A glutamate on a helix of the target, an HPt domain-containing protein, takes hydrogen bonds from several side chains of the starting nanobody. Nearby lies a stretch of small, nonpolar alanines and valines. All structures and binding effects here are model predictions and should not be taken for experimental findings.

Target: MIYNLDKINEMAEGDMDFINSVISVFLDEVPQDLEGLEAALGQQNYEQVYQLAHKIKPNVDLLGMEQTRAVALQIETLGKNEANMNEIQAVFPVLKKDIHQVVSELKKDFNL

Starting nanobody: EVQLVESGGGLVQAGGSLRLSCVASGIGFRIYNAAWYRQPPGNERDWVATIIGPFKFYADSVKGRFTVSRDNAKNTLYLQMNSLEPEDTATYYCWDHEAEIWGQGTLVTVSS

Structure prediction before any mutation:
Amino acid sequence: MIYNLDKINEMAEGDMDFINSVISVFLDEVPQDLEGLEAALGQQNYEQVYQLAHKIKPNVDLLGMEQTRAVALQIETLGKNEANMNEIQAVFPVLKKDIHQVVSELKKDFNL
Amino acid sequence: EVQLVESGGGLVQAGGSLRLSCVASGIGFRIYNAAWYRQPPGNERDWVATIIGPFKFYADSVKGRFTVSRDNAKNTLYLQMNSLEPEDTATYYCWDHEAEIWGQGTLVTVSS
Repeated sequence: MIYNLDKINEMAEGDMDFINSVISVFLDEVPQDLEGLEAALGQQNYEQVYQLAHKIKPNVDLLGMEQTRAVALQIETLGKNEANMNEIQAVFPVLKKDIHQVVSELKKDFNL
Repeated sequence: EVQLVESGGGLVQAGGSLRLSCVASGIGFRIYNAAWYRQPPGNERDWVATIIGPFKFYADSVKGRFTVSRDNAKNTLYLQMNSLEPEDTATYYCWDHEAEIWGQGTLVTVSS
């Protein structure tokens, strides 16, 4: 299990509607943002790489995915600095794999 | 107050090896998600290797010859450089992703 709900539970303070809302937004938005990020890499579009990594980062952080957050942060910083596309391309597969895995786990764990 | 200090550079013959160290200092600071870059004479700073959690990534030009590692007990990042070539001649810098700080660099000169 690649995620945990510790941060979300602390914020929710027992509000299950809040927890379900966070999961729903993740499942609705993060896979699309990831696809956009991958396309931006193919186009060498640093602005979109920066913006989409910035958008993905807090979502994986909320799910306790600290290594995935660190990868997203690195992609964000490199995109912002418009530097080292080869480094971005090297680390991006970890982000993609982790997001695909967490989407699968969330769908299973929340019966979606 | 947080500092990164590289060491271990020097003059080495082609085919030789060197190990670079990057020691992190500062109260409460731990080097963890970090990278090595190098600046050849008269050129831009190029990515060499990145360590994020347990994951290690390398530029194509050094893959199979260089190894990045971290010793958490010593708060130290390493770059083991084997099979050195004259094109590896550069000032090598470590960079910490979370603190966004650079070291001062250590010069590596590879002679034929």

Numbering runs sequentially along each chain, without an antibody scheme. The glutamate is the target's Glu87, and its partners are the binder's Tyr37, Trp47 and Thr50. Every mutation is in the binder, and each candidate is built on and compared with the reference, the best design so far.

Suppose Ala35 to Leu and Ile52 to Val are introduced. What happens to predicted binding?

Result: It likely weakens sharply, and no reliable pose emerges. Ala35 in CDR1 grazes the target's Glu87, while Ile52 in CDR2 rests on its Ala70, Val71 and Gln74. Leucine may crowd the glutamate, or valine may fall short of the helix.

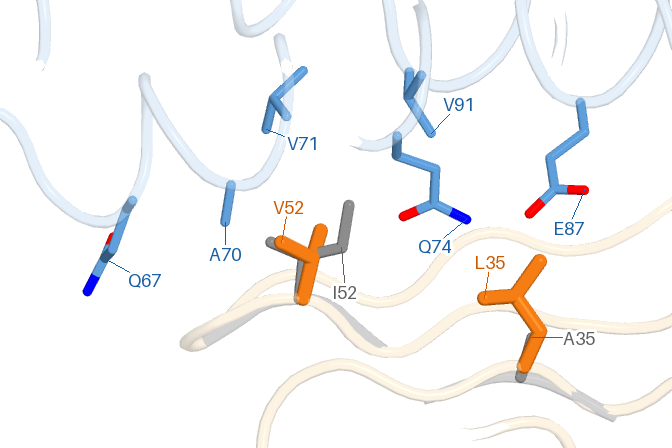
Ala35 to Leu and Ile52 to Val on the reference pose near Glu87, Ala70 and Val71, with old side chains gray, new ones orange and target residues blue. Here and below, any dashes link polar atoms that lie close in one sampled model; only those that persist from model to model count as bonds in the text.

True or false: with Pro54 to Glu, the binder is no longer predicted to bind as well as the reference.

Result: False; predicted binding improves, making this the reference. Proline in CDR2 packs against the target's Gln67, whereas Glu54 hydrogen-bonds to it through the backbone. Ile52 loses contact with the target's Gln74. The gain may owe more to freeing the backbone from proline's ring than to adding charge.

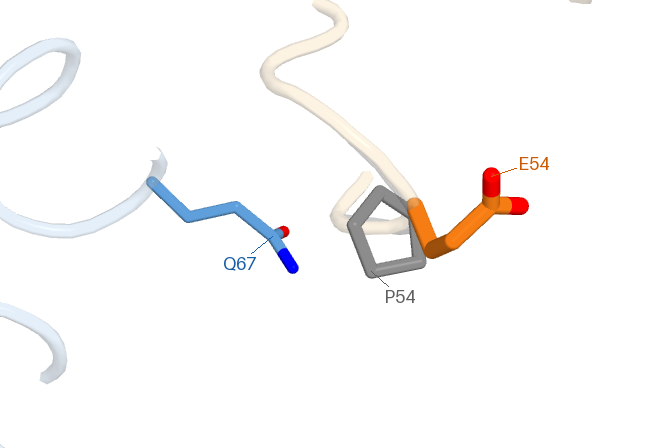
Pro54 to Glu beside the target's Gln67.

Classify the predicted effect of Thr50 to Lys and Phe57 to Val on binding as increased, decreased or unchanged.

Result: Greatly decreased, with no dependable pose. In the reference, these CDR2 residues hydrogen-bond to the target's Glu87 and cover its Ala90, Val91 and Val94, respectively. Lysine complements the charge but may be too long, and valine offers less surface than phenylalanine.

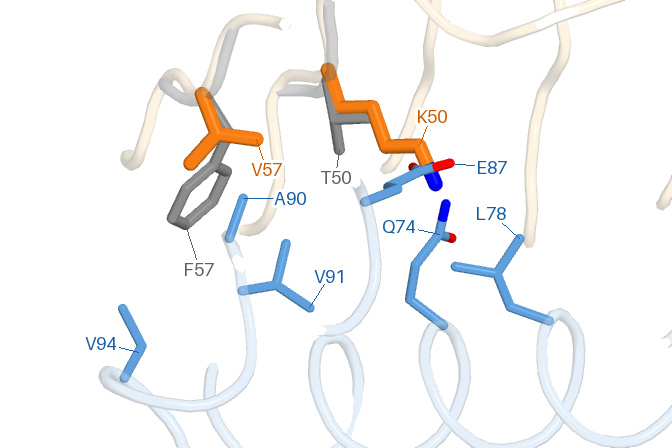
Thr50 to Lys and Phe57 to Val on the reference pose, near the target's Glu87, Ala90, Val91 and Val94.

Suppose CDR3 receives His97 to Ala and Glu98 to Ile. How does predicted binding respond?

Result: It likely improves, and both mutations enter the reference. His97 gives up hydrogen bonds to the target's Ala70 and Gln74, and Glu98 its salt bridge to the target's Arg69; the replacements make only light contact. The binder's Trp47 also loses its bond to Glu87. However, the binder's Tyr32 and Asn33 now pack against the target's Ala70, with Asn33 bonding to its backbone. Removing histidine may let CDR1 settle closer.

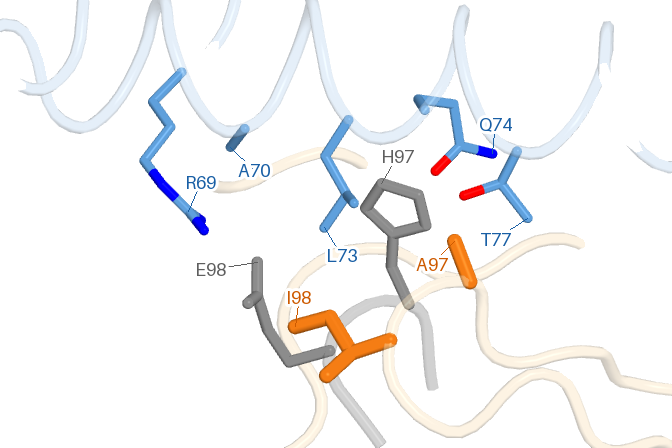
His97 to Ala and Glu98 to Ile near the target's Arg69, Leu73 and Gln74.

True or false: with Ile52 to Tyr and Phe55 to Trp, modelled binding falls below that of the reference.

Result: True, by a wide margin, and the pose becomes uncertain. Ile52 in the reference fits against the target's Ala70, Val71, Gln74 and Val91, and Phe55 against its Val71 and Val94. Larger rings may overfill this shared patch.

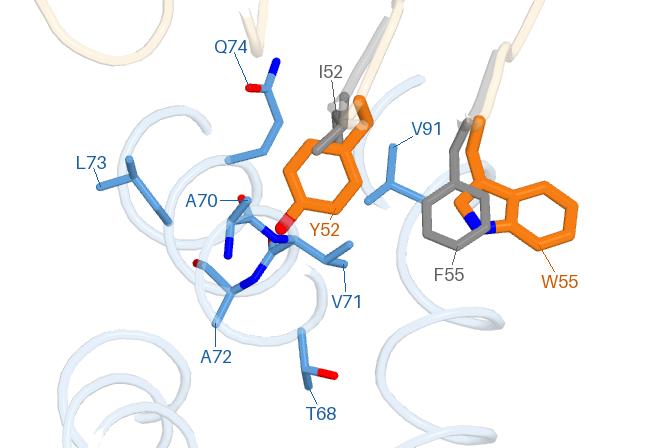
Ile52 to Tyr and Phe55 to Trp on the reference pose, around the target's Ala70, Val71 and Val91.

Is predicted binding increased, decreased or unchanged by Glu100 to Arg?

Result: Greatly decreased, with no convincing pose. Glu100 in CDR3 lies against the target's Thr77 and forms a salt bridge with its Lys80. Reversing the charge probably turns attraction into repulsion.

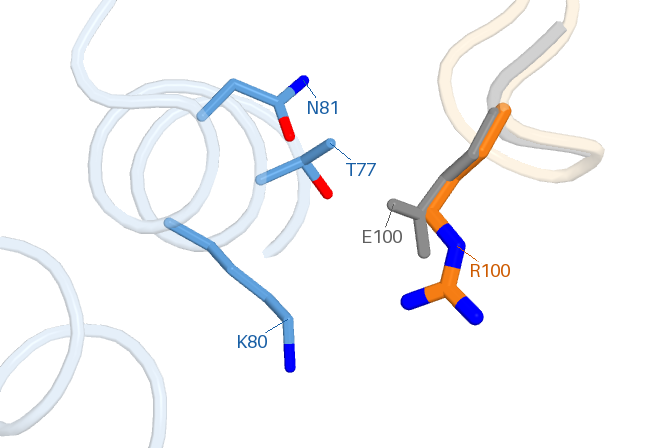
Glu100 to Arg near the target's Thr77, Lys80 and Asn81.

Suppose Tyr32 to Leu is introduced into CDR1. What does the model expect?

Result: Binding probably weakens. Tyrosine packs on the target's Ala70, but leucine keeps no lasting contact, and the binder's Asn33 also stops packing there. The ring seems to help seat this loop.

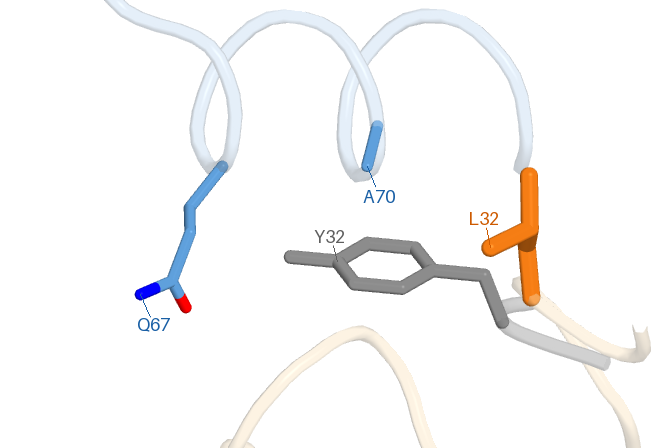
Tyr32 to Leu near the target's Gln67 and Ala70.

True or false: with Ile52 to Pro, Phe57 to Asp and Ala97 to Tyr, the binder is expected to bind less well.

Result: True, far less well, and it cannot be placed reliably. Proline may distort CDR2, aspartate would put a charge against the target's nonpolar Ala90, Val91 and Val94, and tyrosine adds bulk where alanine skims its Gln74 and Thr77. Any of these could be responsible.

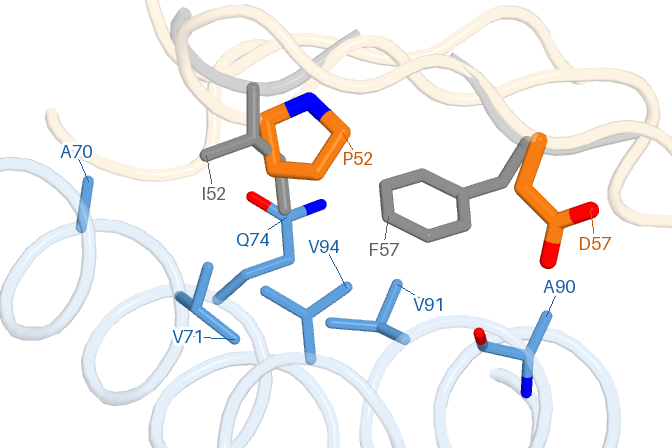
Ile52 to Pro and Phe57 to Asp on the reference pose, near the target's Val71, Val91 and Val94.

Classify the modelled effect on binding of Thr50 to Ser, Glu54 to Asp and Glu100 to Lys.

Result: Greatly decreased, without a trustworthy pose. Serine keeps a hydroxyl but lacks the methyl that may help Thr50 pack on the target's Glu87, and Glu54 only brushes its Gln67. Lysine facing the target's Lys80 is the leading suspect, given the arginine result, though it is not tested alone.

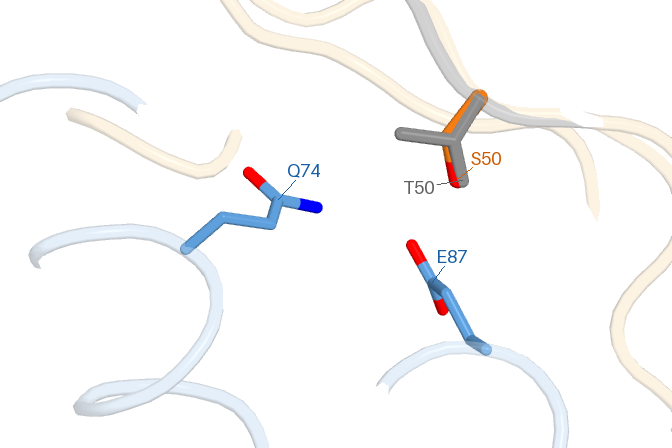
Thr50 to Ser on the reference pose, near the target's Gln74 and Glu87.

Suppose Ile98 to Ser is introduced. What becomes of predicted binding?

Result: It probably weakens a great deal. Both side chains make only glancing contact with the target's Leu73, so the contacts do not explain the drop.

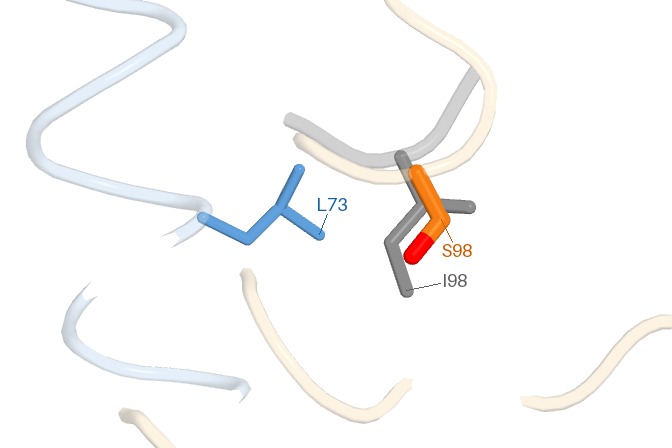
Ile98 to Ser beside the target's Leu73.

True or false: with Arg30 to Ser, Phe55 to Leu and Ala99 to Ser, predicted binding no longer matches or exceeds the reference.

Result: False; it is predicted to improve, and this candidate becomes the reference. Leu55 keeps the target's Val94 and trades its Val71 for Gln67, while Ile52 loses contact with Val91. Positions 30 and 99 have no steady contact before or after. Leucine may fit better, but the credit cannot be divided.

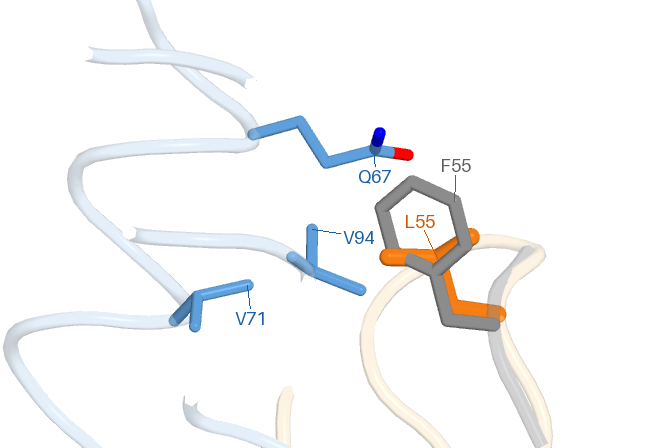
Phe55 to Leu near the target's Gln67, Val71 and Val94.

Classify the predicted effect of Gly28 to Thr and Ile31 to Leu as increased, decreased or unchanged binding.

Result: Increased, and both are carried into the reference. Neither CDR1 position touches the target consistently in either design, so any benefit is presumably indirect, perhaps through loop shape.

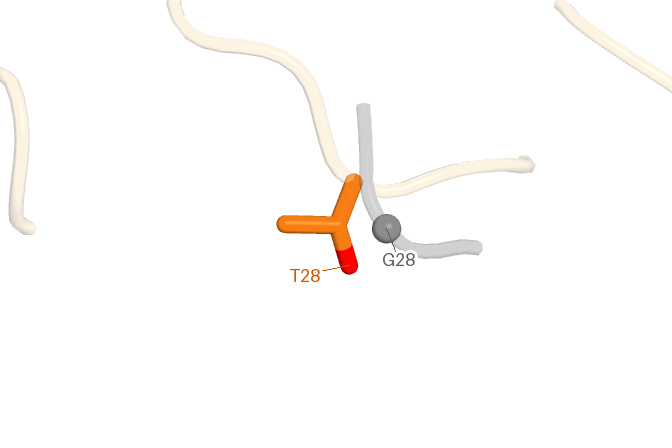
Gly28 to Thr, with no target residue close enough to draw.

Suppose Ile98 to Glu restores the starting residue. What happens to modelled binding?

Result: Probably little change, so the reference keeps isoleucine. Glutamate still packs on the target's Leu73 and regains the salt bridge to its Arg69. The binder's Tyr37 and Trp47 gain packing, while its Trp95 leaves the target's Leu78. The bridge apparently brings no net advantage.

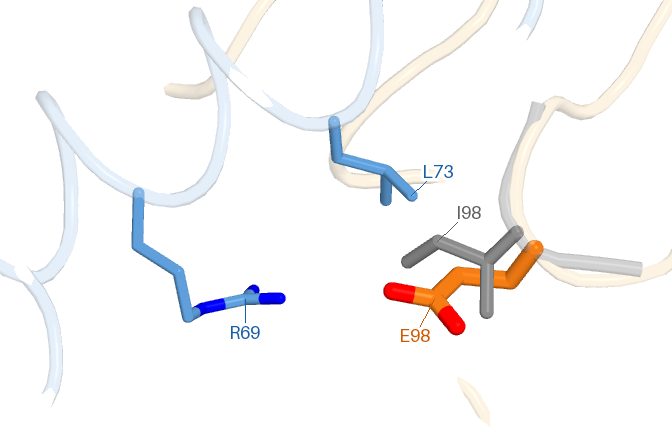
Ile98 to Glu near the target's Arg69 and Leu73.

True or false: with Phe57 to Leu and Ala97 to Leu, the binder is predicted to bind less well than the reference.

Result: True. Leu57 retains the target's Val91 but loses Ala90 and Val94, while Leu97 packs more fully on its Leu73, Gln74 and Thr77. The binder's Tyr32 and Ile52 gain hydrogen bonds to Gln67, but Asn33, Leu55 and Trp95 lose packing. The losses seem to outweigh the gains.

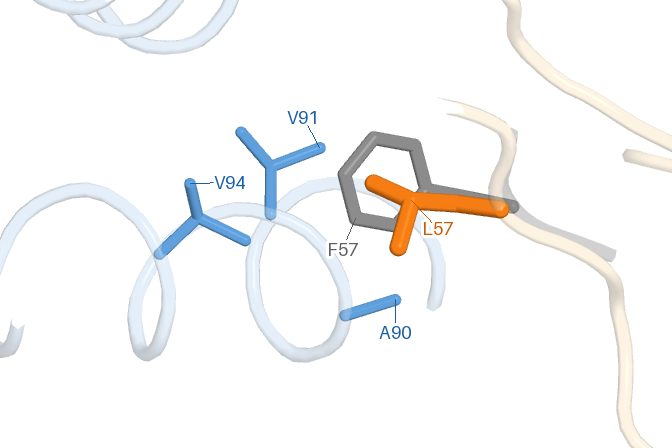
Phe57 to Leu near the target's Ala90, Val91 and Val94.

Is computed binding increased, decreased or unchanged by Phe57 to Met and Ile98 to Leu?

Result: Greatly decreased. Methionine likewise holds only the target's Val91, and Leu98 loosens the contact with its Leu73. Hydrogen bonds from Tyr32 and Ile52 to the target's Gln67 appear again but evidently do not compensate. Shape may matter at both positions.

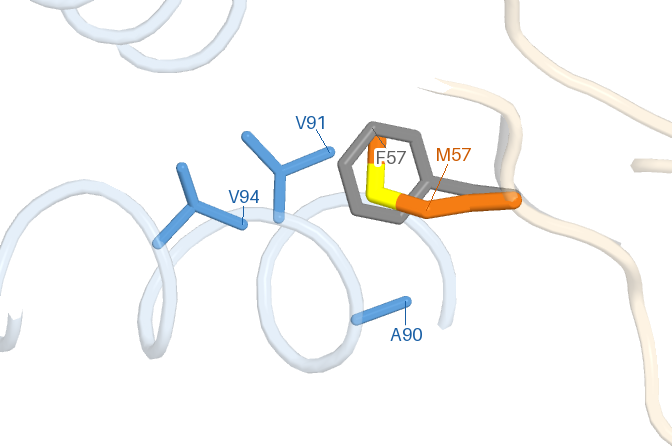
Phe57 to Met near the target's Ala90, Val91 and Val94.

Suppose Ala35 to Ile and Ile52 to Thr are introduced. What is the outlook for binding?

Result: It is expected to weaken sharply, with no credible pose. Isoleucine may crowd the target's Glu87, which alanine just reaches, and threonine brings a shorter, polar side chain to the patch around its Val71 and Val91. Either could be the cause.

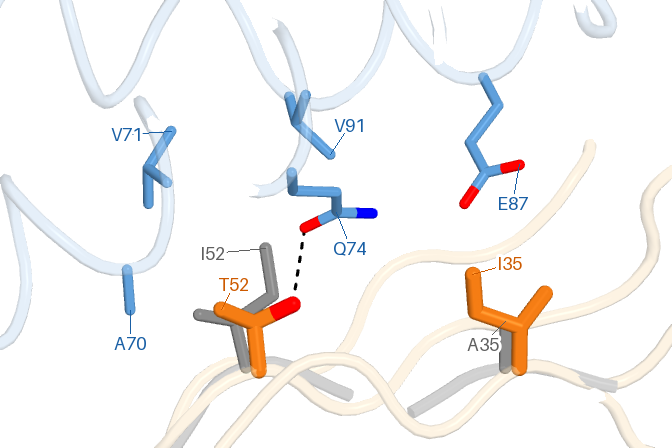
Ala35 to Ile and Ile52 to Thr on the reference pose, near the target's Val71, Glu87 and Val91.

The best design overall is the reference completed by Gly28 to Thr and Ile31 to Leu. It also carries Arg30 to Ser, Pro54 to Glu, Phe55 to Leu, His97 to Ala, Glu98 to Ile and Ala99 to Ser. It is predicted to bind far better than the start, with a confidently modelled interface.

Final nanobody: EVQLVESGGGLVQAGGSLRLSCVASGITFSLYNAAWYRQPPGNERDWVATIIGELKFYADSVKGRFTVSRDNAKNTLYLQMNSLEPEDTATYYCWDAISEIWGQGTLVTVSS

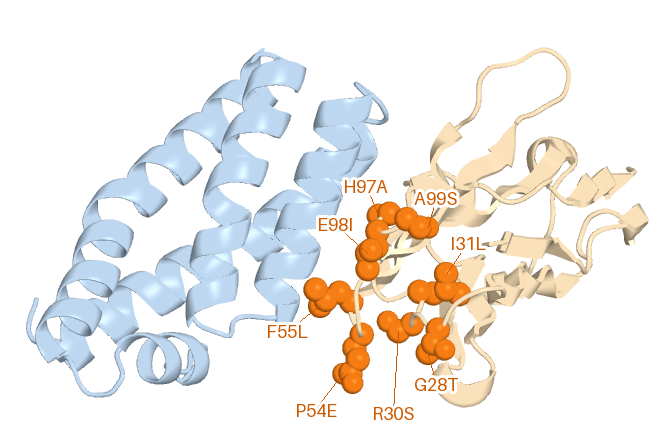
The final complex, with the target pale blue, the binder pale orange and side chains that differ from the start as orange spheres.

The predictions favor a binder that covers the target's Ala70, Val71, Ala90, Val91 and Val94 with closely fitting nonpolar side chains: Tyr32, Ile52, Leu55 and Phe57. Around this patch, they favor hydrogen bonds from Tyr37 and Thr50 to the target's Glu87, with Trp47 packed alongside, and from Asn33 to its Ala70 backbone and Gln74. In CDR3, Trp95 covers the target's Thr77 and Leu78, and acidic Glu100 pairs with its Lys80. The preferred design keeps position 97 small and has glutamate in place of proline at 54, while position 98 accepts isoleucine or glutamate.

The clearest things to avoid are a positive charge at 100, serine at 98 and leucine in place of Tyr32. Candidates that enlarge Ala35 or Ala97, or replace Thr50, Ile52 or Phe57, also fare worse in the predictions, although those mutations always come in combination.